# Reading a minibinder interface on an SCO family protein

A phenylalanine sits at the end of a helix on our target, an SCO family protein from Frankiaceae, offering a binder both an aromatic ring and a backbone to hydrogen-bond with. The site also includes prolines, small helical alanines and acidic side chains.

Target sequence: MPKPTTTLTDAAGNPFDLRAATAGKVTMVFFGFTSCPDICPTTMADLAAARSLLTPAQREDLKVVFVATDPERDTPAAVRRWLGQFDASFIGVTGTWDDVVGLAGQLGVPLAPPRQDPDGARVVPHGSQVTAFGPDGVARVAYQAGTTVVDYAHDIPLLIRGEH

Starting minibinder, 78 residues: DVLVIPADVRFKSNPETITRKIVRIPGFKAKDVKIRLKNVPSEKGDYLIILLYSYKEEQYFPFLKDLETKELVNLAKQ

Predicted structure:
């Protein structure tokens, strides 16, 4: 499955083309929102830890892209600030709900619109998978909930070399 | 400072193992934080991921601790 062509918005407010912006790199794509209480910060910390275990050359060959699924709260600046808590190299992108759900659909990631529980808590239903693209721009792995730092750190060097 | 002991160390380990795995995180008070831990066994050695949320600063501080060298790295500042 090739990288989608949907255009989103980067942290500076400029158009973001996933395929062009990550060309030639192993690319991890995750859909989430900054007020997520558990799985999103845990996943970002795991990816940051896995990246920290790579060599400098391997780090240059990896891109991590966070696609915001709560456009009403997650402005480009808010996403960049939130990601900076984990790893300054992580790329935050935003877009309209239609563009985000379209991208998620191409990757097989289930999304539903944000809603508010009766007790006031905001719920943003989303798939928790991380999609990994090889340097050739082809989706190679869909990591599900429960994927560990060991899994990421083991696989990233193999993905870089085309050994998956 | 906050002292963190991995859960597996507290229930199954001898004193030498416990001493090796005690982690000191400077600049925080235990009452102000929530901490999540994960062991990361790897070919490069044993690590501990520490995801600290500060209620005072309302943000996360993710650390990686090398249990062999004792190095503690703030993942956001690598």
């Amino acid at each position: 499955m090739p990288k989608p062509t949907t255009t989103l918005t980067d942290a500076a407010g400029n158009p973001f083309d996933l395929r062009a912006a990550t060309a030639g790199k192993v690319t991890m794509v995750f859909f989430g929102f900054t007020s997520c209480p558990d799985i999103c910060p845990t996943t970002m910390a795991d990816l940051a830890a896995a990246r920290s275990l790579l060599t400098p050359a391997q780090r240059e060959d990896l891109k991590v892209v966070f696609v915001a699924t709560d456009p009403e709260r997650d402005t480009p600046a808010a996403v960049r600030r939130w990601l900076g808590q984990f790893d300054a190299s992580f790329i935050g992108v935003t877009g309209t709900w239609d563009d985000v759900v379209g991208l998620a659909g191409q990757l097989g990631v289930p999304l539903a619109p944000p809603r508010q529980d009766p007790d006031g808590a905001r719920v943003v239903p989303h798939g928790s998978q991380v999609t990994a693209f090889g340097p050739d721009g082809v989706a190679r792995v869909a990591y599900q909930a429960g994927t560990t730092v060991v899994d990421y750190a083991h696989d990233i060097p193999l993905l870089i070399r085309g050994e998956h | 400072d906050v002292l963190v002991i991995p859960a597996d160390v507290r229930f199954k380990s001898n004193p030498e193992t416990i001493t090796r795995k005690i982690v000191r995180i400077p600049g925080f008070k235990a009452k102000d934080v929530k901490i999540r831990l994960k062991n990361v066994p790897s070919e490069k050695g044993d690590y501990l991921i520490i995801l600290l949320y500060s209620y005072k600063e309302e943000q996360y501080f993710p650390f990686l601790k090398d249990l062999e060298t004792k190095e503690l790295v703030n993942l956001a500042k690598q």

All structures and binding effects here are computed, and only experiments could confirm them.

That phenylalanine is target F86. The binder meets the site with strands 3 to 5 and a loop near its C-terminus. Each round mutates the running best and is compared with it.

## Round 1: P41->N + I49->L + Y60->W

With P41->N + I49->L + Y60->W, computed binding goes up sharply. On strand 3, binder position 41 only grazes target V150, before and after. On strand 4, L49 keeps the isoleucine's contact with target A49 but not with V149. On strand 5, W60, like the tyrosine, rests against target P41 and F86 and makes a backbone hydrogen bond to Q85. Elsewhere, binder L64 leaves target L53.

The larger ring may cover its nonpolar patch better, but the contacts do not explain the gain, and no single mutation can take credit. All three are carried forward.

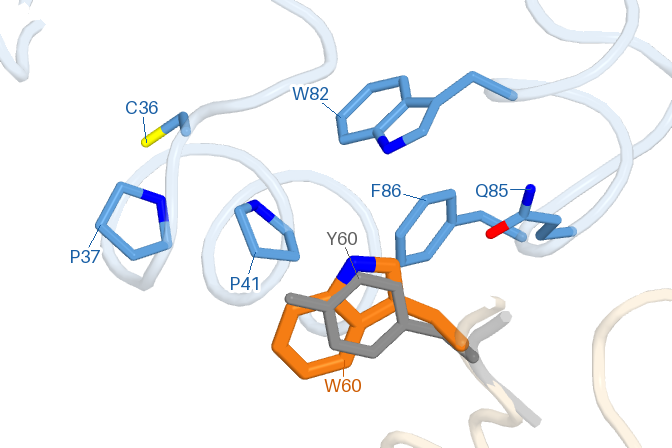
Y60->W, with the old side chain in gray, the new one in orange, and target residues including P41, Q85 and F86 in blue. In every panel, a dashed line is a polar contact in that particular model; the description keeps to bonds found in a majority of the models.

## Round 2: A76->M

A76->M makes a far poorer predicted binder. In the binder's C-terminal loop, alanine nestles against target Q85 and F86, and its backbone hydrogen-bonds to that of F86. Methionine keeps only the Q85 contact, probably because its length holds the backbones apart. A76 stays.

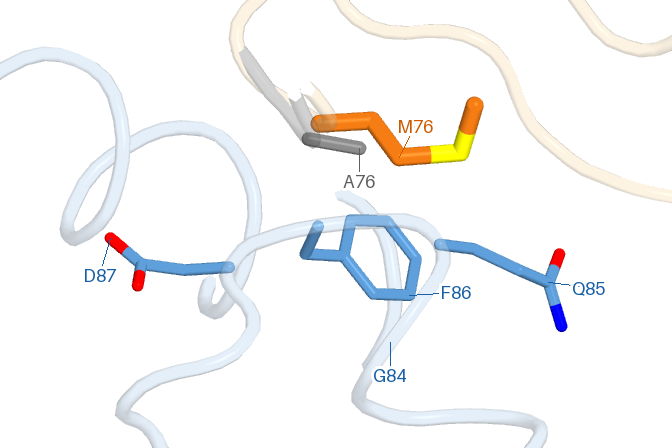
A76->M beside target G84, Q85, F86 and D87.

## Round 3: A76->L

The A76->L variant is predicted to bind much worse. Leucine still touches target Q85 and F86, and binder K44 gains contact with target L53, but the backbone hydrogen bond to F86 disappears. Side-chain packing seems a poor substitute for close backbone approach, and the running best is unchanged.

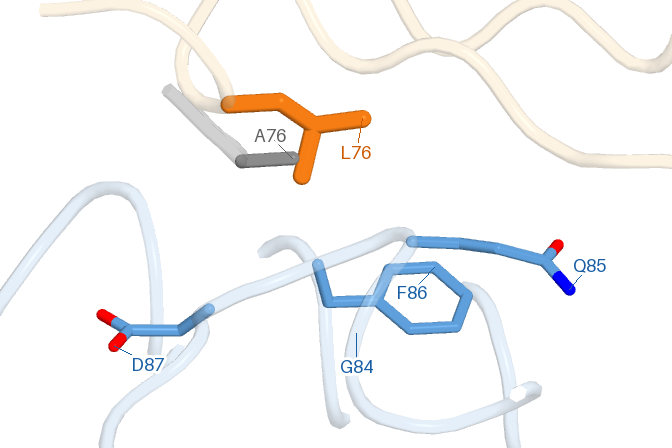
A76->L with target residues G84 to D87.

## Round 4: K34->M + V40->L + W60->S

K34->M + V40->L + W60->S is computed to be strongly unfavorable and is dropped. In the running best, binder K34 skims target P37, V40 meets target V149, and W60 covers target P41 and F86. The variant cannot be placed reliably, so its contacts are unknown. Trading a broad ring for a small polar serine is one plausible cause.

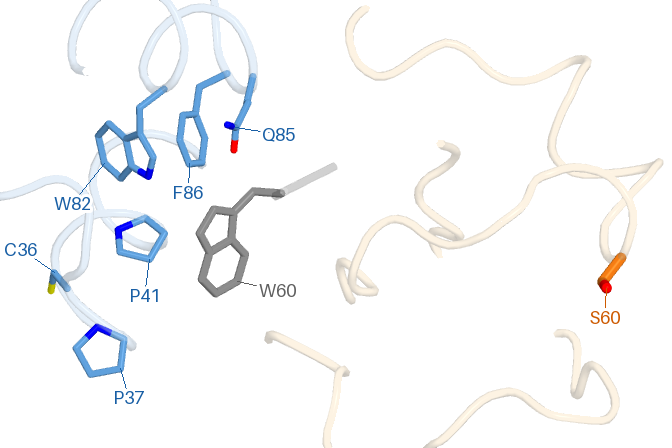
W60->S, overlaid on the earlier pose, near target P41, Q85 and F86.

## Round 5: N41->D + P62->A + A76->M

Computed binding falls steeply with N41->D + P62->A + A76->M. Binder position 41 remains at the fringe of target V150. On strand 5, P62 lies against target Q85 and F86, whereas alanine only brushes A45 and Q85. M76 again loses the backbone bond to F86.

Binder W60 gains packing with target Q85 and L64 with target L53, while R36 loses its packing with target D38. Since A76->M alone is damaging, the other two mutations cannot be judged. None is kept.

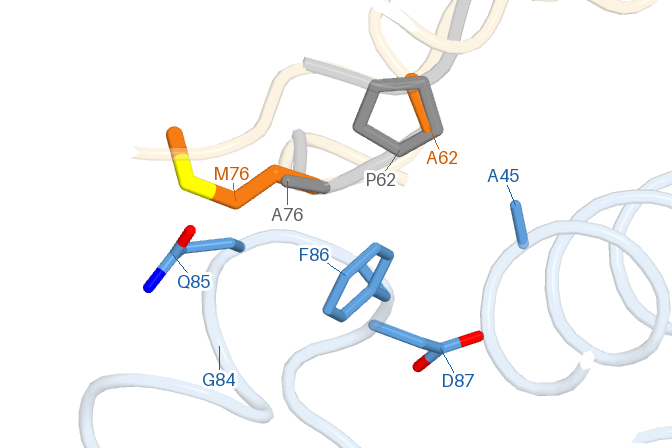
A76->M and P62->A near target A45, Q85 and F86.

## Round 6: V40->I + W60->Y

V40->I + W60->Y leaves computed binding about the same. Isoleucine touches target V149 as valine does, and tyrosine preserves the contacts with target P41 and F86 and the backbone bond to Q85. Either aromatic ring appears to serve, which cautions against crediting round 1 to tryptophan alone. The running best retains V40 and W60.

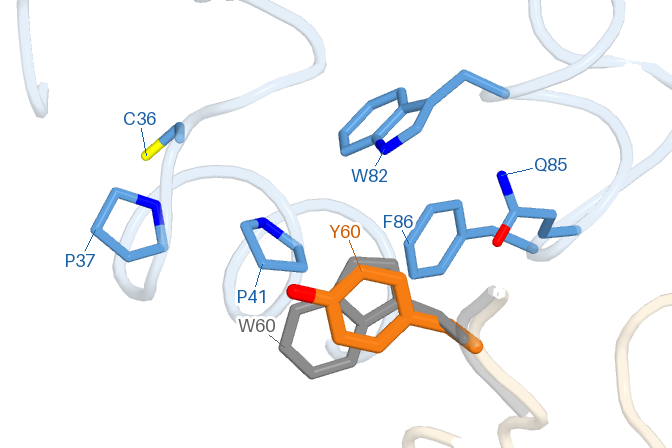
W60->Y among target P37, P41, Q85 and F86.

## Round 7: A76->G

By the model, A76->G is about as likely to bind as the running best. Glycine gives up the packing against target Q85 and F86 but preserves the backbone hydrogen bond. This is the mirror image of leucine, suggesting that the bond matters more than the packing. Alanine remains in place.

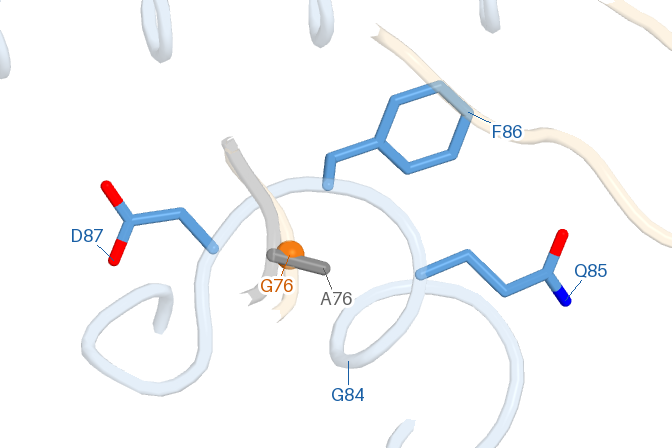
A76->G alongside target Q85, F86 and D87.

## Round 8: A76->I

A76->I is predicted to bind far worse and is set aside. Isoleucine touches target Q85 but loses both packing and hydrogen bonding with F86, while binder L64 regains target L53. Long or branched, the larger side chains tried here all seem to obstruct the backbone.

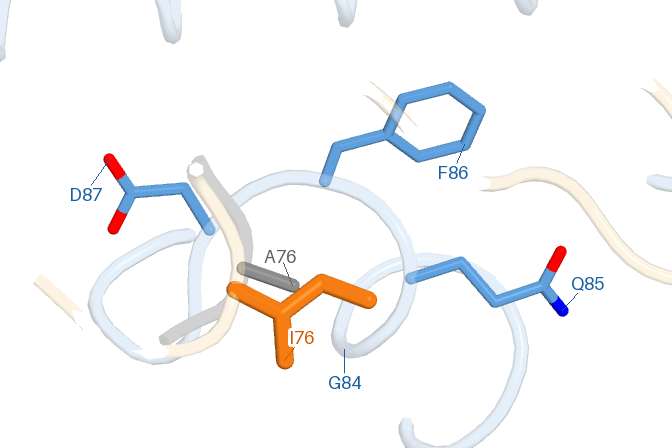
A76->I next to target G84, Q85 and F86.

## Round 9: R36->N + L49->P + W60->Q

R36->N + L49->P + W60->Q yields a much poorer predicted binder, with no dependable placement. On strand 3, binder R36 forms a salt bridge with target D38 and a hydrogen bond to the backbone of P37. Asparagine lacks its charge and reach. Proline may distort strand 4 opposite target A49, and glutamine removes the ring over target P41 and F86. Any of these could contribute, and all are discarded.

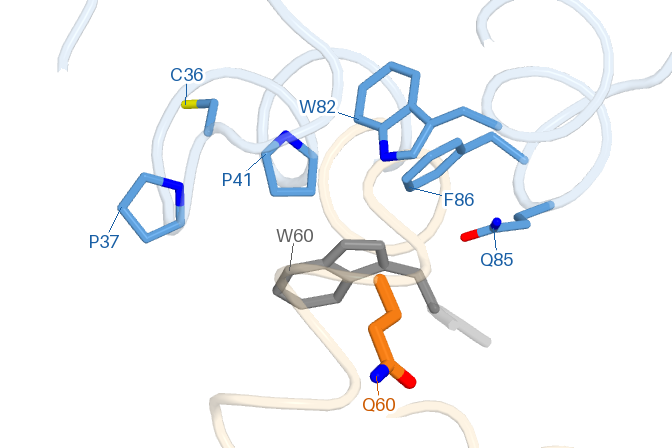
W60->Q, superimposed on the earlier pose, with target P37, P41 and F86.

## Round 10: E57->T + Q59->Y

Computed binding goes up with E57->T + Q59->Y. Binder loop position 57 has no lasting target contact in either form. On strand 5, Q59 touches only target Q85, while tyrosine also lies against target R81 and hydrogen-bonds to it. A flat ring with a hydroxyl suits arginine well, making Y59 the likelier contributor, though it is not tested alone. Both mutations join the running best.

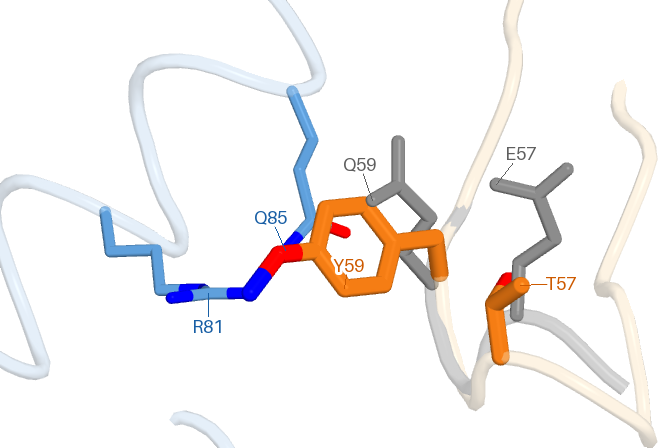
Q59->Y and E57->T with target R81 and Q85.

## Round 11: S42->Y + L49->V + W60->H

S42->Y + L49->V + W60->H is far less likely to bind, by the model, and is not kept. No trustworthy complex emerges, so we reason from the old contacts. Tyrosine may crowd the spot where binder S42 skims target L53 and V150. Valine may fall short of target A49, and histidine offers target P41 and F86 a smaller, more polar ring.

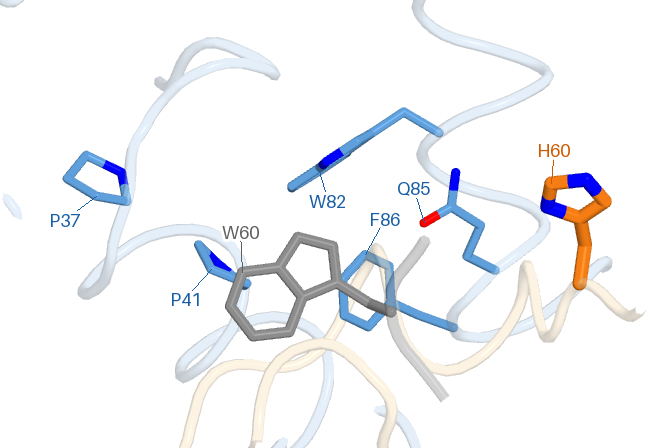
W60->H, placed on the earlier pose, beside target P41, W82 and F86.

## Round 12: V2->T

V2->T is computed to be favorable and is carried forward. This binder position, on strand 1, makes no persistent target contact as either residue. Threonine resembles valine in shape but adds a hydroxyl. Elsewhere, binder W60 gains contact with target P37. An indirect effect is possible, but the contacts do not reveal a mechanism.

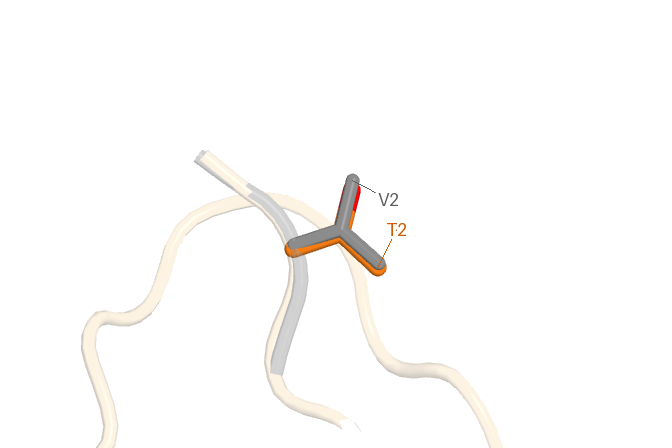
V2->T, with no target residue near enough to draw.

## Round 13: L51->M + Y59->S + W60->L

L51->M + Y59->S + W60->L sends computed binding down sharply. On strand 4, M51 keeps target A45 and adds target P41. S59 loses target R81 and scarcely reaches Q85, while L60 keeps the tryptophan's contacts except for target P37. New packing of binder L64 with target L53 and of Q78 with target D87 does not compensate. Losing the neighboring aromatic rings is a reasonable explanation, and the running best stands.

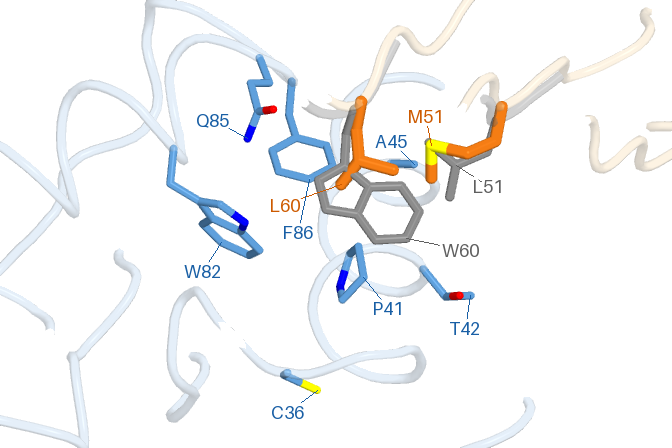
W60->L and L51->M near target P41, A45 and F86.

## Round 14: S42->T + L49->D

S42->T + L49->D is predicted to bind much worse. T42 meets target V150 more fully than serine does, but D49 replaces a nonpolar contact with target A49 by a negative charge near target D46. The binder shifts, and its V40 loses target V149. Repulsion between the aspartates is the likely cause. Neither mutation is retained.

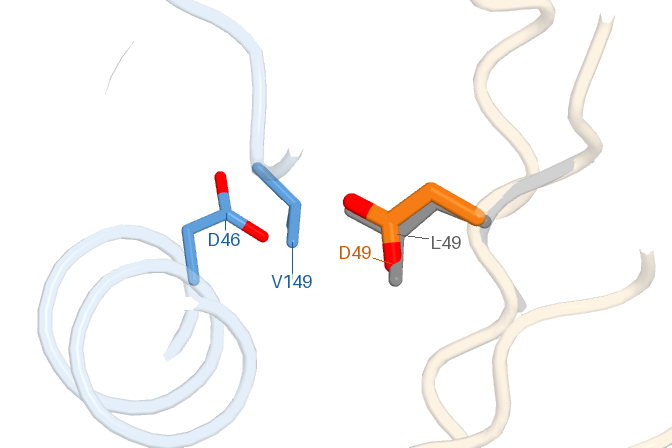
L49->D, with the old binder overlaid on the new pose, near target D46 and V149.

## Round 15: Y47->M + L51->M + P62->Y

The combination Y47->M + L51->M + P62->Y is computed to be highly unfavorable and is dropped. Beforehand, binder Y47 on strand 4 meets target L53, L51 meets target A45, and P62 meets target Q85 and F86. The variant's position is uncertain. Tyrosine may be too bulky for the proline's space, and flexible methionines may fit less snugly.

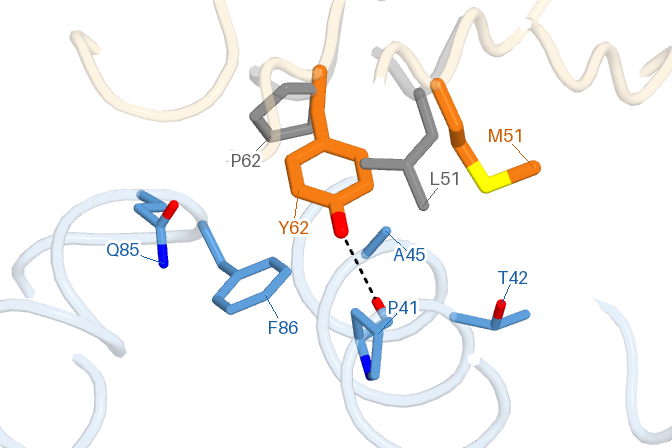
P62->Y and L51->M with target P41, A45, Q85 and F86.

## Round 16: K44->L

K44->L alone gives a far poorer predicted binder, with no reliable bound arrangement. The lysine sits in a binder loop and only lightly touches target L53 and T55, so its contacts do not explain such a large loss. The loop may prefer a polar residue. K44 stays.

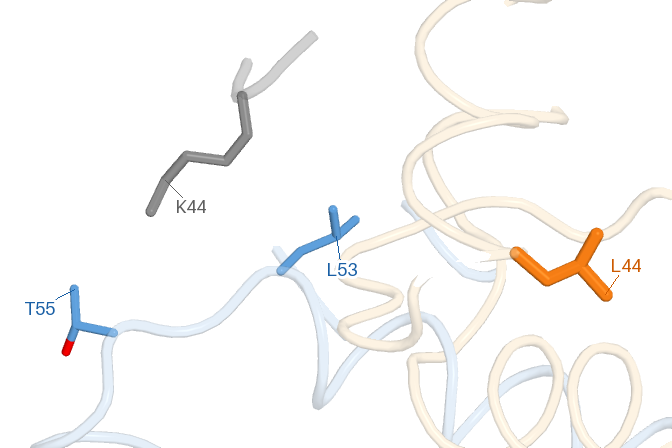
K44->L, overlaid on the earlier pose, near target L53 and T55.

## Round 17: N41->H + Y47->R + L75->E

By the model, N41->H + Y47->R + L75->E is much less likely to bind, and its placement is unresolved. Binder N41 is marginal to target V150, but Y47 covers target L53, and loop residue L75 covers target A48 and A49. Putting charges against these nonpolar surfaces is probably costly. The running best is unchanged.

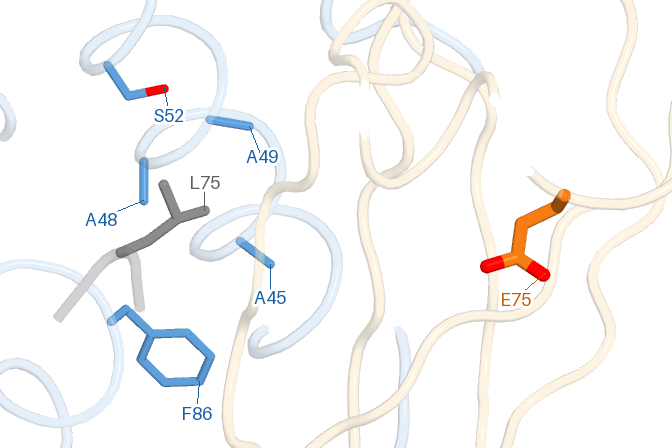
L75->E, superimposed on the earlier pose, near target A48, A49 and S52.

## The resulting design

The overall best is the design from round 12, which is predicted to bind far better than the start and has a confidently modelled interface. It carries V2->T + P41->N + I49->L + E57->T + Q59->Y + Y60->W.

Final sequence: DTLVIPADVRFKSNPETITRKIVRIPGFKAKDVKIRLKNVNSEKGDYLLILLYSYKTEYWFPFLKDLETKELVNLAKQ

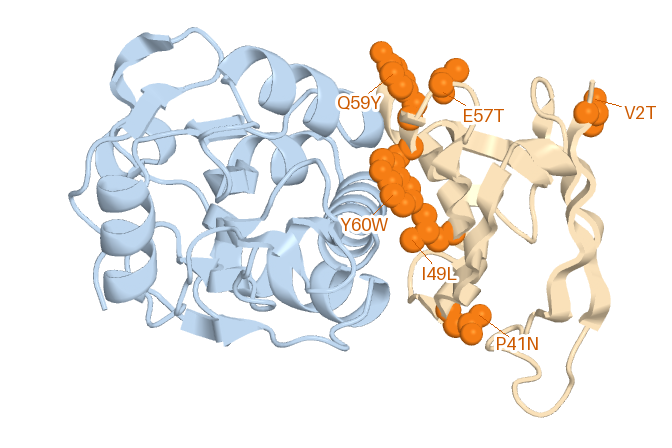
The whole final complex, with the target in pale blue, the binder in pale orange, and side chains that differ from the start as orange spheres.

## What this target wants from a binder

Around target F86, the predictions favor a large aromatic at binder position 60, either tryptophan or tyrosine, with Y59 reaching target R81 and compact P62 against Q85 and F86. The best-isolated lesson is at binder position 76: alanine or glycine preserves the backbone hydrogen bond to target F86, whereas methionine, leucine and isoleucine lose it.

Along the helices, the favored designs set binder V40, Y47, L49, L51 and L75 against nonpolar target side chains, while binder R36 and K38 pair with target D38 and D46. These preferences rest on modelled contacts and combined mutations, so they are less certain. The predictions also favor binder T2 over valine and K44 over leucine, for unclear reasons.

They argue against bulk at binder position 76 and, more tentatively, against an acid near target D46, proline in strand 4, charges over the nonpolar patches, and removing the aromatic rings of strand 5.